The target was a PilZ domain-containing protein from *Hydrogenovibrio*, and the sequence modelled may be a single domain of it. PilZ domains are best known as receptors for the bacterial second messenger cyclic di-GMP. The binder was a nanobody, a single antibody domain that recognises its target mainly through three loops, CDR1, CDR2 and CDR3. Structures and changes in binding alike were computed, the latter from a structure prediction model's view of the interface, and nothing was measured in the laboratory. Residues are numbered sequentially along each chain, not by an antibody scheme.

Target sequence: MLFNNPSVHTERAARVRGQTVTVDAVLTEISISGVVVISPKRASIGTRVEVFFEIPAKGYFRELSTTGFVEHFHSADNGFLLGIRFEDVPDEIKDYIQDFIDYKERLHQLGKKTHHKPDNS

Starting nanobody sequence: QVQLQESGGGLVAAGGSLRLSCAASGNFDDRYVFGWYRQAPGKERELVASIGVLGSANYADSVKGRFTISRDNAKNTVYLAMASLKPEDTAVYYCAAGLLRPGTILLRRPSSYDYWGQGTQVTVSS

In silico complex, binder last:
């Protein structure tokens, strides 16, 4: 769950653009309401940012840009973990994000089947 | 305003290689997505390859494994390395750029790109 919506974990390139600074980051979690990224720079809670990310959705890699606000911030060994709630996401973009979430969830369920050996019956 | 200038086209024998370059200038920044399109006589302009803000590349099925798109941000230049060229690759090749605005998705259609170069001819002979 991320910002009260189902989410998936991933490891994909992202970019966070602030008022004066743009940083390359790593997308680690996504829902239709927001993202978690690992950033080389910290950002204060309430900071408005543009977030760029690319996900496979609807048969192609899709390049998306959204705006959001930093709502959570944590120091981590490899940078700063930022929770960014999307400001105003058009329904079309939510649909593309949901397609990616559904795909990742299907892969996760398939992985559970391949790790569970059937019992002899 | 962004201006795009292609170079590197020409005549090449089937099986040969070319590298196209696209130099970007003007009010350009790191939010631009780039693409290479081609148009053969009597055909619609088609996507060949694109490279995103984050450097991820996409290719048309007809060129996968033969063509490589890349970008050099220090030189504001986008490249298309073309190998194992075939006569059906003969076309005018256009560089295109689009700004990925907040709240939008680049759908890889010609209408999604704001700026276009003049084109460079690639001719592949038998």
């Amino acid at each position: 769950m991320l910002f009260n919506n189902p989410s998936v974990h991933t490891e994909r390139a992202a970019r966070v653009r602030g008022q004066t600074v743009t940083v390359d980051a790593v997308l680690t979690e996504i829902s239709i309401s927001g993202v978690v990224v690992i950033s080389p720079k910290r950002a204060s809670i309430g900071t408005r940012v543009e977030v760029f990310f690319e996900i496979p959705a609807k048969g192609y890699f899709r390049e998306l840009s959204t705006t959001g606000f930093v709502e959570h911030f944590h120091s981590a060994d490899n940078g700063f973990l930022l929770g960014i709630r999307f400001e105003d996401v058009p329904d079309e973009i939510k649909d593309y994000i949901q397609d990616f979430i559904d795909y990742k969830e299907r892969l996760h369920q398939l992985g559970k089947k391949t790790h569970h050996k059937p019992d002899n019956s | 305003q962004v201006q795009l200038q292609e170079s590197g086209g020409g005549l090449v024998a089937a099986g040969g290689s070319l590298r196209l370059s696209c130099a970007a200038s003007g009010n350009f920044d790191d939010r631009y997505v780039f693409g290479w399109y081609r148009q053969a006589p009597g055909k619609e302009r088609e996507l060949v390859a694109s490279i995103g803000v984050l450097g991820s590349a996409n290719y048309a099925d007809s060129v996968k494994g033969r063509f490589t798109i890349s970008r050099d941000n220090a030189k504001n230049t986008v490249y298309l390395a073309m190998a194992s060229l075939k006569p059906e690759d003969t076309a005018v090749y256009y560089c295109a750029a689009g700004l990925l605005r907040p709240g939008t998705i680049l759908l890889r259609r010609p209408s999604s790109y704001d700026y276009w170069g003049q084109g460079t001819q690639v001719t592949v002979s038998s």

The site lay mostly on neighbouring strands of the target, with a helix at one edge. It mixed greasy surface (Phe52, Phe53, Leu64) with basic residues (Arg15, Arg17) and acidic ones (Glu50, Glu54, Glu63). In the starting model, CDR3 of the binder ran beside target residues Glu63 to Ser65 and paired with them backbone to backbone. Binder Leu54, in CDR2, sat among target Ala13, Ala14, Arg15, Phe52 and Phe53, while CDR1 approached target Arg15 and Arg17. The starting design served as the first current lead, and each variant was compared with the lead of its moment.

## Variant 1: Asn58Arg and Thr104Ser

The first mutations fell in CDR2 and CDR3. Asn58 of the binder made only slight contact with target Tyr60 and Phe61, while Thr104 paired through its backbone with the backbone of target Ser65. The binder with Asn58Arg and Thr104Ser was predicted to outbind the current lead, and it became the new lead. Arg58 now rested against target Tyr60, and Ser104 kept the backbone pairing. The longer Arg58 side chain probably gave CDR2 more reach, although the two mutations were not separated.

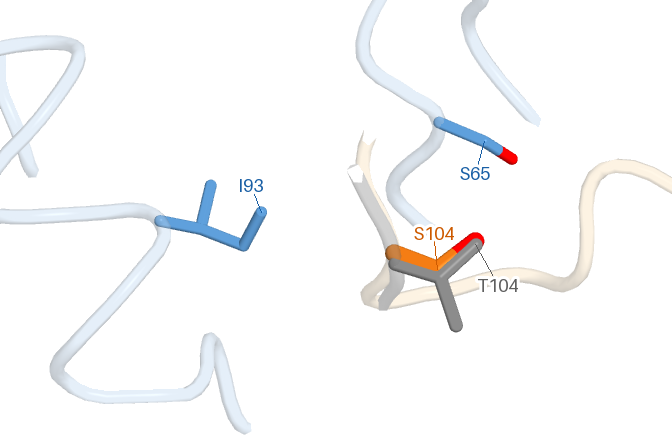
Thr104Ser near target Ser65 and Ile93, with the old side chain in gray, the new one in orange and the target's residues in blue. Throughout, dashed lines are the polar contacts of just the one model drawn; a bond that most other predictions lack is treated as absent in the text.

## Variant 2: Val53Leu and Ser104Gln

Val53, in CDR2, lay against target Arg15 and Phe52, and its backbone hydrogen-bonded to target Arg15 and Glu63. Ser104 held its backbone pairing with target Ser65. Scoring of Val53Leu with Ser104Gln placed the predicted binding below that of the current lead, which was retained. Both backbone arrangements survived, and binder Arg108 gained a salt bridge with target Glu63. However, Leu53 no longer lay against target Arg15, and binder Leu100 lost its contact with target Phe52. This loss of side-chain packing may have outweighed the added charge pair.

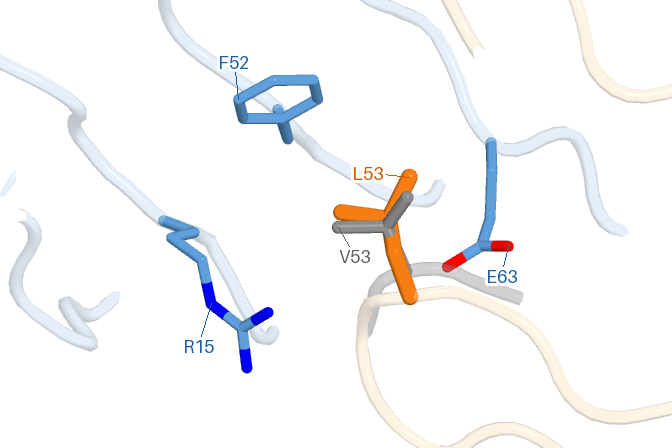
Val53Leu beside target Arg15, Phe52 and Glu63.

## Variant 3: Ser56Tyr and Leu100Tyr

Here a tyrosine entered each of two loops. Ser56, in CDR2, hydrogen-bonded to target Glu54 and Glu63, and Leu100, in CDR3, nestled against target Phe52 and Ser65. The Ser56Tyr and Leu100Tyr variant was assessed next, and its predicted binding was far weaker than that of the current lead, which stayed in place. Tyr100 in fact touched more of the target, adding hydrogen bonds to the backbone of Glu63 and Leu64. Tyr56, though, kept only packing against target Glu54, and the backbones of binder Val53 and Leu54 lost their hydrogen bonds to target Glu63. The bulk of the two rings may have disturbed CDR2.

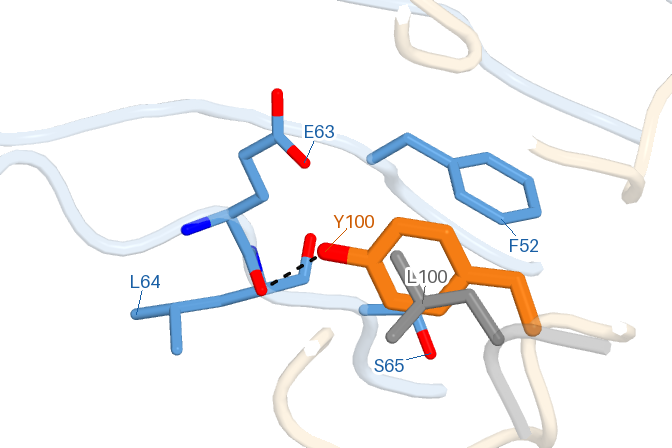
Leu100Tyr among target Phe52, Glu63, Leu64 and Ser65.

## Variant 4: Gly52Tyr and Leu100Phe

Gly52, in CDR2, came close to target Glu63 with no side chain of its own, and Leu100 again lay against target Phe52 and Ser65. The binder with Gly52Tyr and Leu100Phe was predicted to fall far short of the current lead, which was kept. The model could not place the variant reliably on the target, so no new contacts can be described. A likely reason is size, since a large ring at position 52 would need space that glycine had left open.

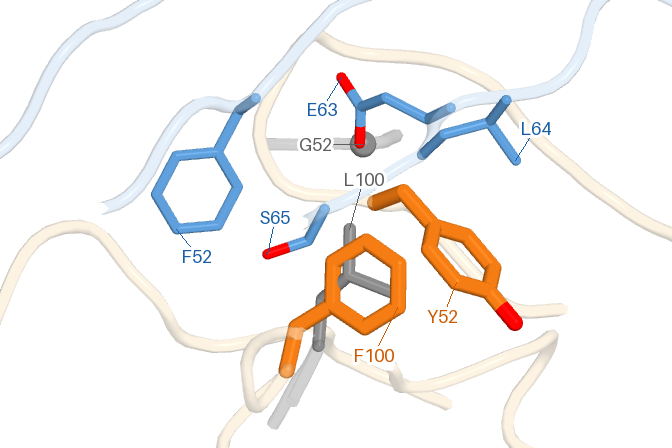
Leu100Phe and Gly52Tyr near target Phe52, Glu63, Leu64 and Ser65.

## Variant 5: Val53Asn and Gly55Ile

Both mutations lay in CDR2. Val53 packed against target Arg15 and Phe52 and hydrogen-bonded through its backbone to Arg15 and Glu63; Gly55 only grazed target Glu63. Scoring of Val53Asn with Gly55Ile put the predicted binding far below that of the current lead, which did not change. No trustworthy placement on the target emerged. Asparagine is polar and would be a poorer partner for the ring of target Phe52, which may explain part of the loss, while Gly55Ile added bulk at the same time.

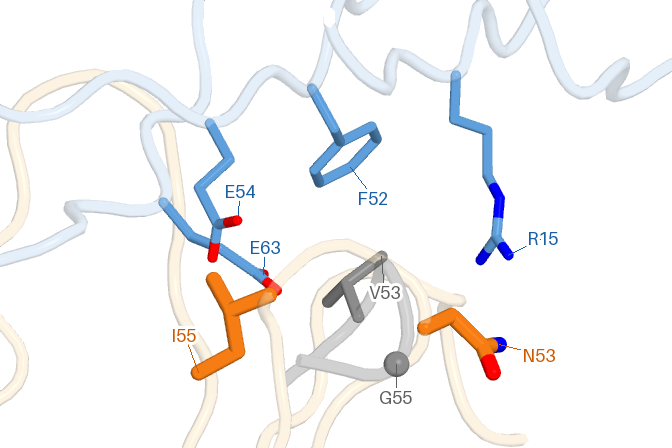
Val53Asn and Gly55Ile, laid onto the earlier design's pose, near target Arg15, Phe52, Glu54 and Glu63.

## Variant 6: Asp30Asn, Arg31His and Leu100Gln

Two of these three mutations were in CDR1. Asp30 formed a salt bridge with target Arg17 and a hydrogen bond to target Thr22. Arg31 bridged to target Glu50 and lay along target Arg17 and Phe52, despite its like charge to Arg17. Leu100 packed against target Phe52 and Ser65. For the variant carrying all three replacements, binding was predicted to be far weaker than that of the current lead, which remained. The model gave no dependable arrangement at the interface. Asparagine has no charge with which to hold target Arg17, and glutamine is less greasy than leucine; either change could have contributed.

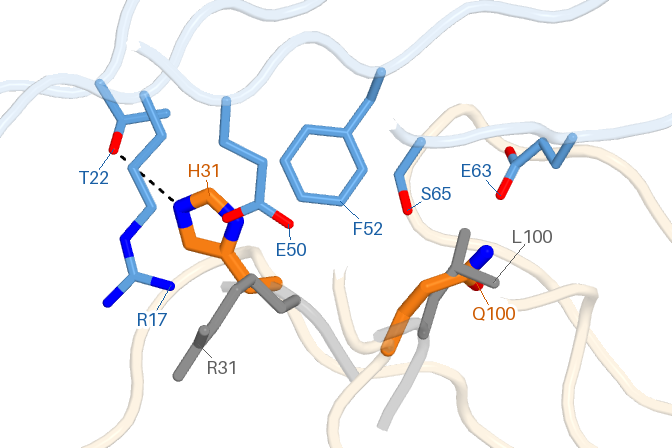
Arg31His and Leu100Gln near target Arg17, Thr22, Glu50, Phe52, Glu63 and Ser65.

## Variant 7: Gly55Tyr and Leu100Trp

Position 55 was changed again, this time to tyrosine. Gly55 had made slight contact with target Glu63, and Leu100 sat against target Phe52 and Ser65. The binder with Gly55Tyr and Leu100Trp was predicted to bind far less well than the current lead, which was retained. Trp100 covered target Phe52, Glu63, Leu64 and Ser65, and new salt bridges joined binder Asp30 to target Arg15 and binder Arg58 to target Glu54. Against these gains, the backbones of binder Val53 and Leu54 let go of target Glu63. Crowding from two large aromatic side chains is a plausible cause.

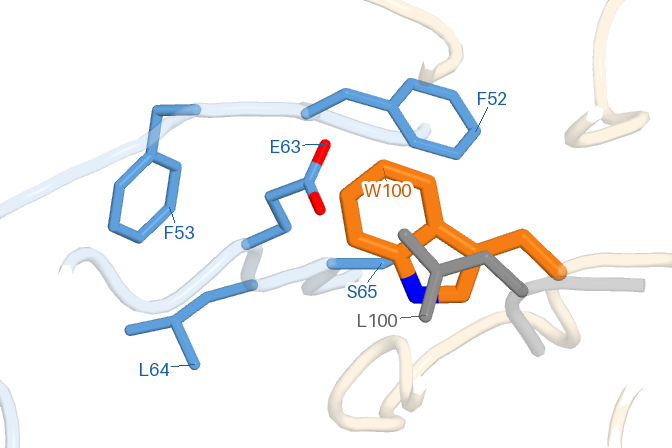
Leu100Trp over target Phe52, Phe53, Glu63, Leu64 and Ser65.

## Variant 8: Ile105Val and Leu106Phe

Attention moved along CDR3. Ile105 packed against target Arg62, Leu64, Ile93 and Tyr96, next to the helix, while Leu106 paired backbone to backbone with target Glu63 and also lay against it. Scoring of Ile105Val with Leu106Phe placed the predicted binding above that of the current lead, so this variant became the lead. Val105 kept all its neighbours except target Arg62, and Phe106 kept its backbone pairing. Elsewhere, binder Leu100 reached target Leu64, and binder Arg108 formed a salt bridge with target Glu63. That attraction between opposite charges may have helped, although some CDR2 contacts with target Glu63 were lost.

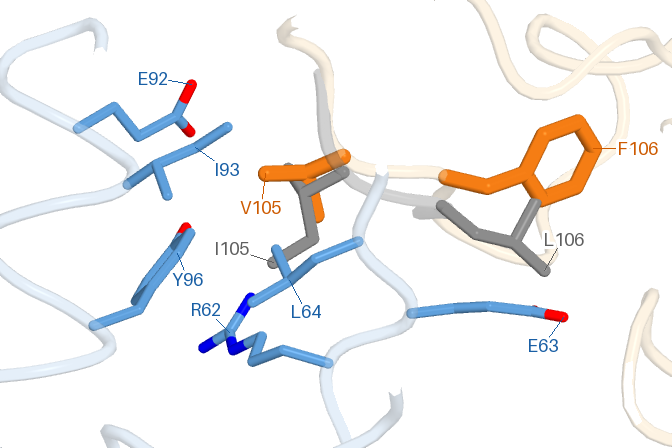
Ile105Val and Leu106Phe near target Arg62, Glu63, Leu64, Glu92, Ile93 and Tyr96.

## Variant 9: Phe34Met, Arg109Val and Pro110Glu

None of these positions, one in CDR1 and two at the end of CDR3, made steady contact with the target. The Phe34Met, Arg109Val and Pro110Glu variant was assessed as a set, and its binding was predicted to be stronger than that of the current lead, which it replaced. The new residues did not touch the target either. Binder Asp30 gained a salt bridge with target Arg15, but binder Arg31 lost its bridge to target Glu50 and binder Val53 its packing on target Arg15. These mixed changes do not clearly explain the improvement.

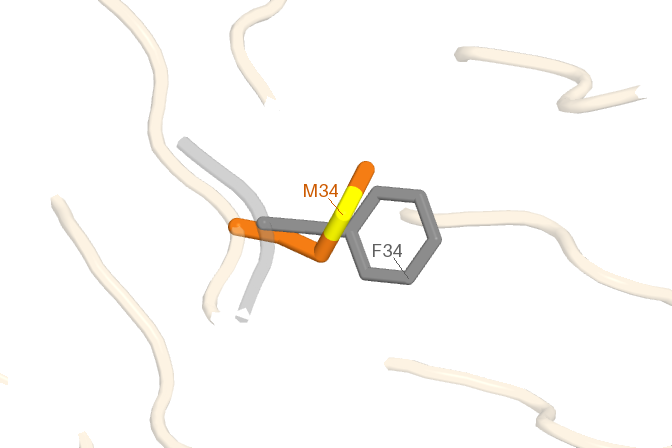
Phe34Met, with no target residue close enough to be drawn.

## Variant 10: Phe106Val and Arg108Pro

Phe106 paired through its backbone with target Glu63, and Arg108 formed salt bridges with target Glu54 and Glu63. The binder with Phe106Val and Arg108Pro was predicted to be far inferior to the current lead, which was carried on. Pro108 had no steady contact with the target, and Val106 retained only a slight touch on Glu63 without the backbone pairing. Proline carries no charge, so the loss of attraction to two acidic target residues probably mattered, alongside the loosened strand pairing.

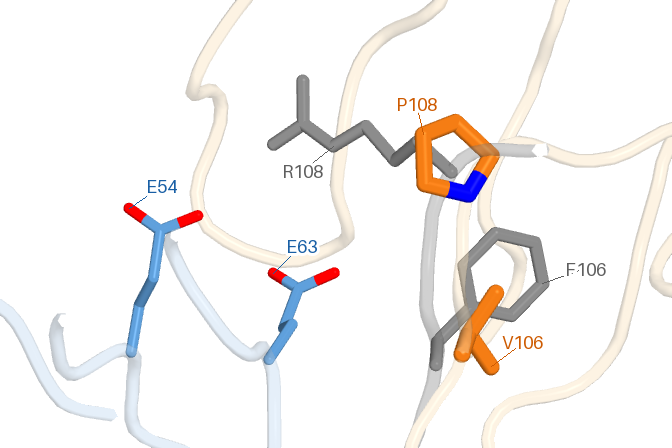
Arg108Pro and Phe106Val near target Glu54 and Glu63.

## Variant 11: Leu54Gln and Leu100Tyr

Leu54, in CDR2, was surrounded by target Ala13, Ala14, Arg15, Phe52 and Phe53. Leu100 now lay over target Phe52, Glu63, Leu64 and Ser65. Scoring of Leu54Gln with Leu100Tyr put the predicted binding far below that of the current lead, which stood. The model could not settle the variant at the site. Glutamine is polar where leucine had met a largely greasy surface, a mismatch that may account for part of the result.

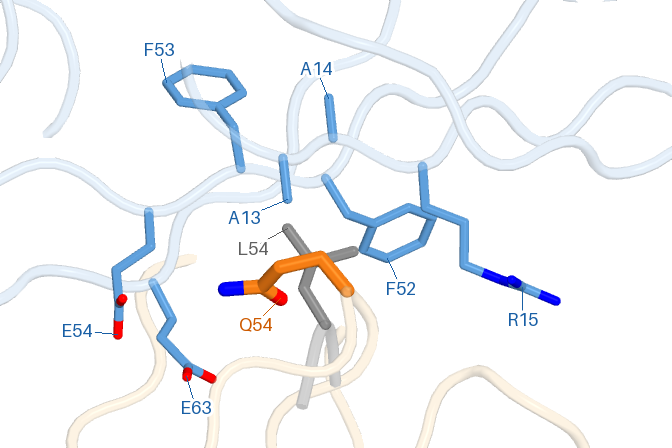
Leu54Gln among target Ala13, Ala14, Arg15, Phe52, Phe53, Glu54 and Glu63.

## Variant 12: Arg58Gly and Phe106Leu

Arg58 formed a salt bridge with target Glu54 and lay against target Phe61, while Phe106 held its backbone pairing with target Glu63. For the variant with Arg58Gly and Phe106Leu, predicted binding was about on par with that of the current lead, which was not replaced. Gly58 lost contact with the target, Leu106 kept the backbone pairing, and binder Val33 came to rest against target Glu63. The interface therefore appeared to tolerate losing the Arg58 contacts in this pairing, although a benefit from one mutation could have hidden a cost from the other.

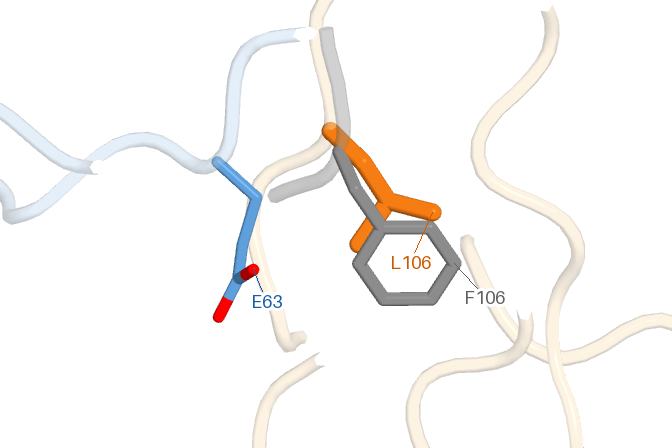
Phe106Leu beside target Glu63.

## Variant 13: Arg58Asn and Phe106Tyr

The same two positions were changed differently. Arg58 again began with its salt bridge to target Glu54 and its packing on target Phe61, and Phe106 with its backbone pairing to target Glu63. The binder with Arg58Asn and Phe106Tyr was predicted to bind much more weakly than the current lead, which was kept. Asn58 made no steady contact, yet Tyr106 preserved the backbone pairing. Because glycine at position 58 had lost the same contacts without an overall penalty, their absence is not a sufficient explanation, and the contacts offer no clear alternative.

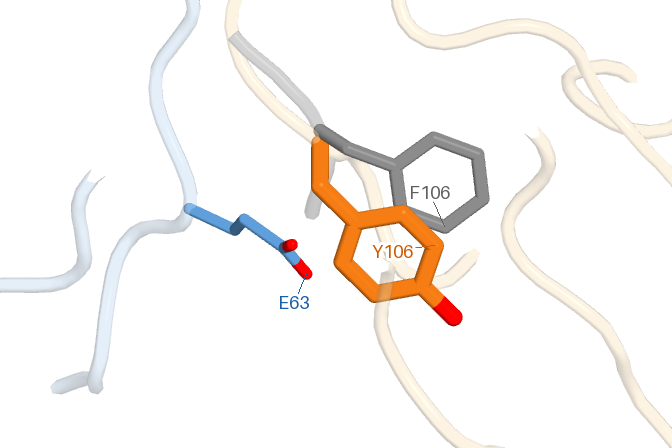
Phe106Tyr beside target Glu63.

## Variant 14: Gly52His and Phe106His

Gly52 made its slight approach to target Glu63, and Phe106 paired with the same target residue through its backbone. Scoring of the double histidine variant placed its predicted binding far below that of the current lead, which remained. No reliable placement on the target was obtained. As with tyrosine at position 52, a side chain may have been too bulky where glycine had none, though the change at position 106 could also have contributed.

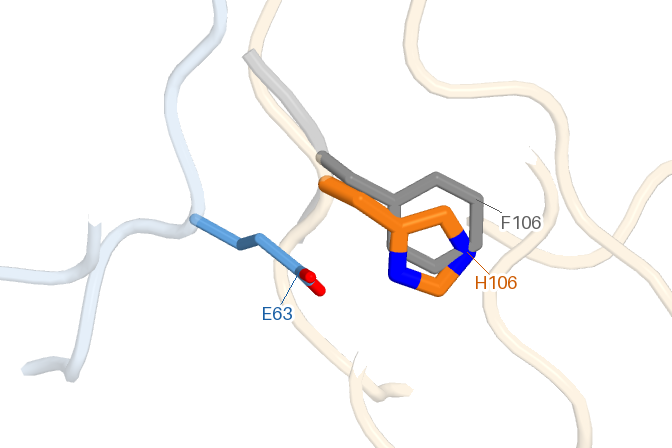
Phe106His beside target Glu63.

## Variant 15: Val53Ile, Leu54Met and Pro102Phe

These replacements kept a greasy character throughout. Val53 lay against target Phe52, with backbone hydrogen bonds to target Arg15 and Glu63; Leu54 filled its place among target Ala13, Ala14, Arg15, Phe52 and Phe53; and Pro102, in CDR3, packed against target Glu50. For the combined variant, binding was predicted to be far weaker than that of the current lead, which held its place. Ile53 kept the backbone bonds but lost target Phe52, whereas Met54 and Phe102 kept their neighbours. Binder Arg31 even regained its salt bridge with target Glu50. The contacts do not explain so large a drop.

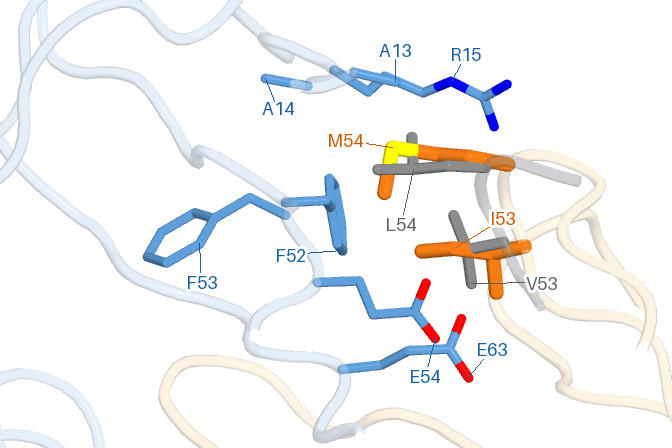
Leu54Met and Val53Ile near target Ala13, Ala14, Arg15, Phe52, Phe53, Glu54 and Glu63.

## Variant 16: Arg101Gln, Ser104Thr and Val105Ile

Two of these mutations restored residues of the starting design. Arg101 made slight contact with target Glu50 and Ser65, Ser104 paired with the backbone of target Ser65, and Val105 packed against target Arg62, Leu64 and Tyr96. The binder with all three mutations was predicted to fall well below the current lead, which was unchanged. Gln101 lost its touch on target Glu50, Thr104 kept its pairing, and Ile105 added target Ile93. Glutamine lacks the positive charge that suited Glu50, but so slight a contact hardly accounts for the whole loss.

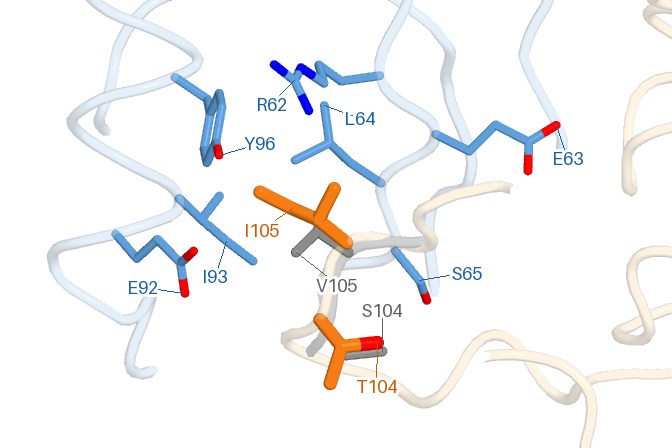
Val105Ile and Ser104Thr near target Arg62, Glu63, Leu64, Ser65, Glu92, Ile93 and Tyr96.

## Variant 17: Arg58Lys and Ser104Tyr

Arg58 bridged to target Glu54 and lay against target Phe61, and Ser104 paired backbone to backbone with target Ser65. Scoring of Arg58Lys with Ser104Tyr placed the predicted binding far below that of the current lead, which was retained. Lys58, despite keeping the positive charge, made no steady contact. Tyr104 brushed target Glu63, Leu64, Ser65 and Ile93 but lost the backbone pairing. The larger side chain may have pushed CDR3 away from the target strand.

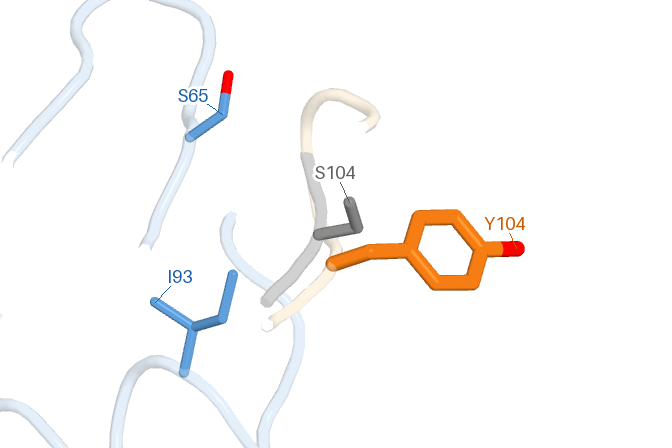
Ser104Tyr near target Ser65 and Ile93.

## Variant 18: Leu100Ile, Arg101Leu and Arg108Ser

All three mutations were in CDR3. Leu100 covered target Phe52, Glu63, Leu64 and Ser65; Arg101 grazed target Glu50 and Ser65; and Arg108 held target Glu54 and Glu63 through salt bridges. For this variant, binding was predicted to be far weaker than that of the current lead, which was not displaced. Ile100 kept only target Ser65, Leu101 retained its slight contacts, and Ser108 had none that were steady. Losing the charge at position 108 and the packing at position 100 probably both counted.

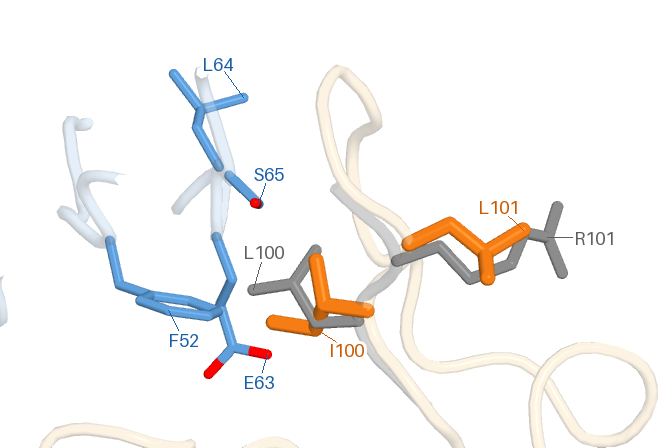
Leu100Ile and Arg101Leu near target Phe52, Glu63, Leu64 and Ser65.

## What this target wants from a binder

The best design overall was variant 9, which combined the mutations of variants 1, 8 and 9. Its binding was predicted to be far stronger than that of the starting nanobody.

Final nanobody sequence: QVQLQESGGGLVAAGGSLRLSCAASGNFDDRYVMGWYRQAPGKERELVASIGVLGSARYADSVKGRFTISRDNAKNTVYLAMASLKPEDTAVYYCAAGLLRPGSVFLRVESSYDYWGQGTQVTVSS

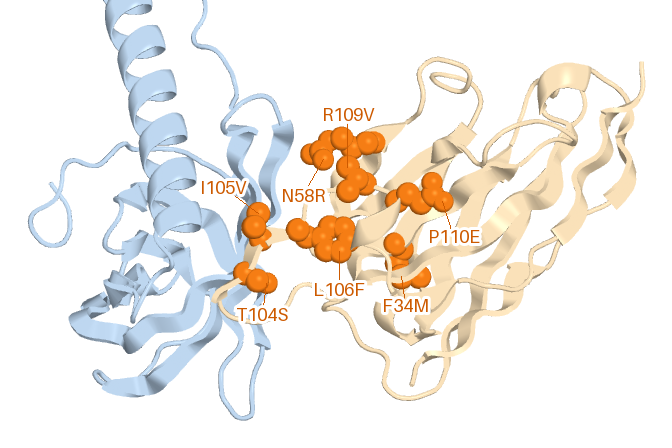
The whole final complex, with the target in pale blue, the binder in pale orange and the side chains that differ from the start as orange spheres.

Every variant combined mutations, so the lessons for single positions remain provisional. The predictions favoured a CDR3 that pairs along target Glu63 to Ser65, with small Ser104 and greasy Val105 against the target. Position 106 did best with phenylalanine, and leucine was tolerated in one pairing. Leu100 was never improved upon: larger aromatic, polar and branched replacements all accompanied large losses.

In CDR2, the predictions favoured Val53 and Leu54 against the greasy patch around target Phe52, and no substitute for either fared well. Glycine was best kept at positions 52 and 55, where every bulkier residue tried came with a heavy loss. Charge also mattered. Acidic Asp30 faced target Arg15 and Arg17, and basic Arg108 faced target Glu54 and Glu63; variants that removed either charge fared badly. Arg58 suited Glu54 too, but seemed less essential, since glycine was tolerated there in one pairing.

The predictions therefore advise against adding bulk where the loops lie close to the target, placing polar side chains against its greasy patch, or removing charges that face opposite ones. They also counsel caution, because several variants kept most of their contacts and still scored poorly.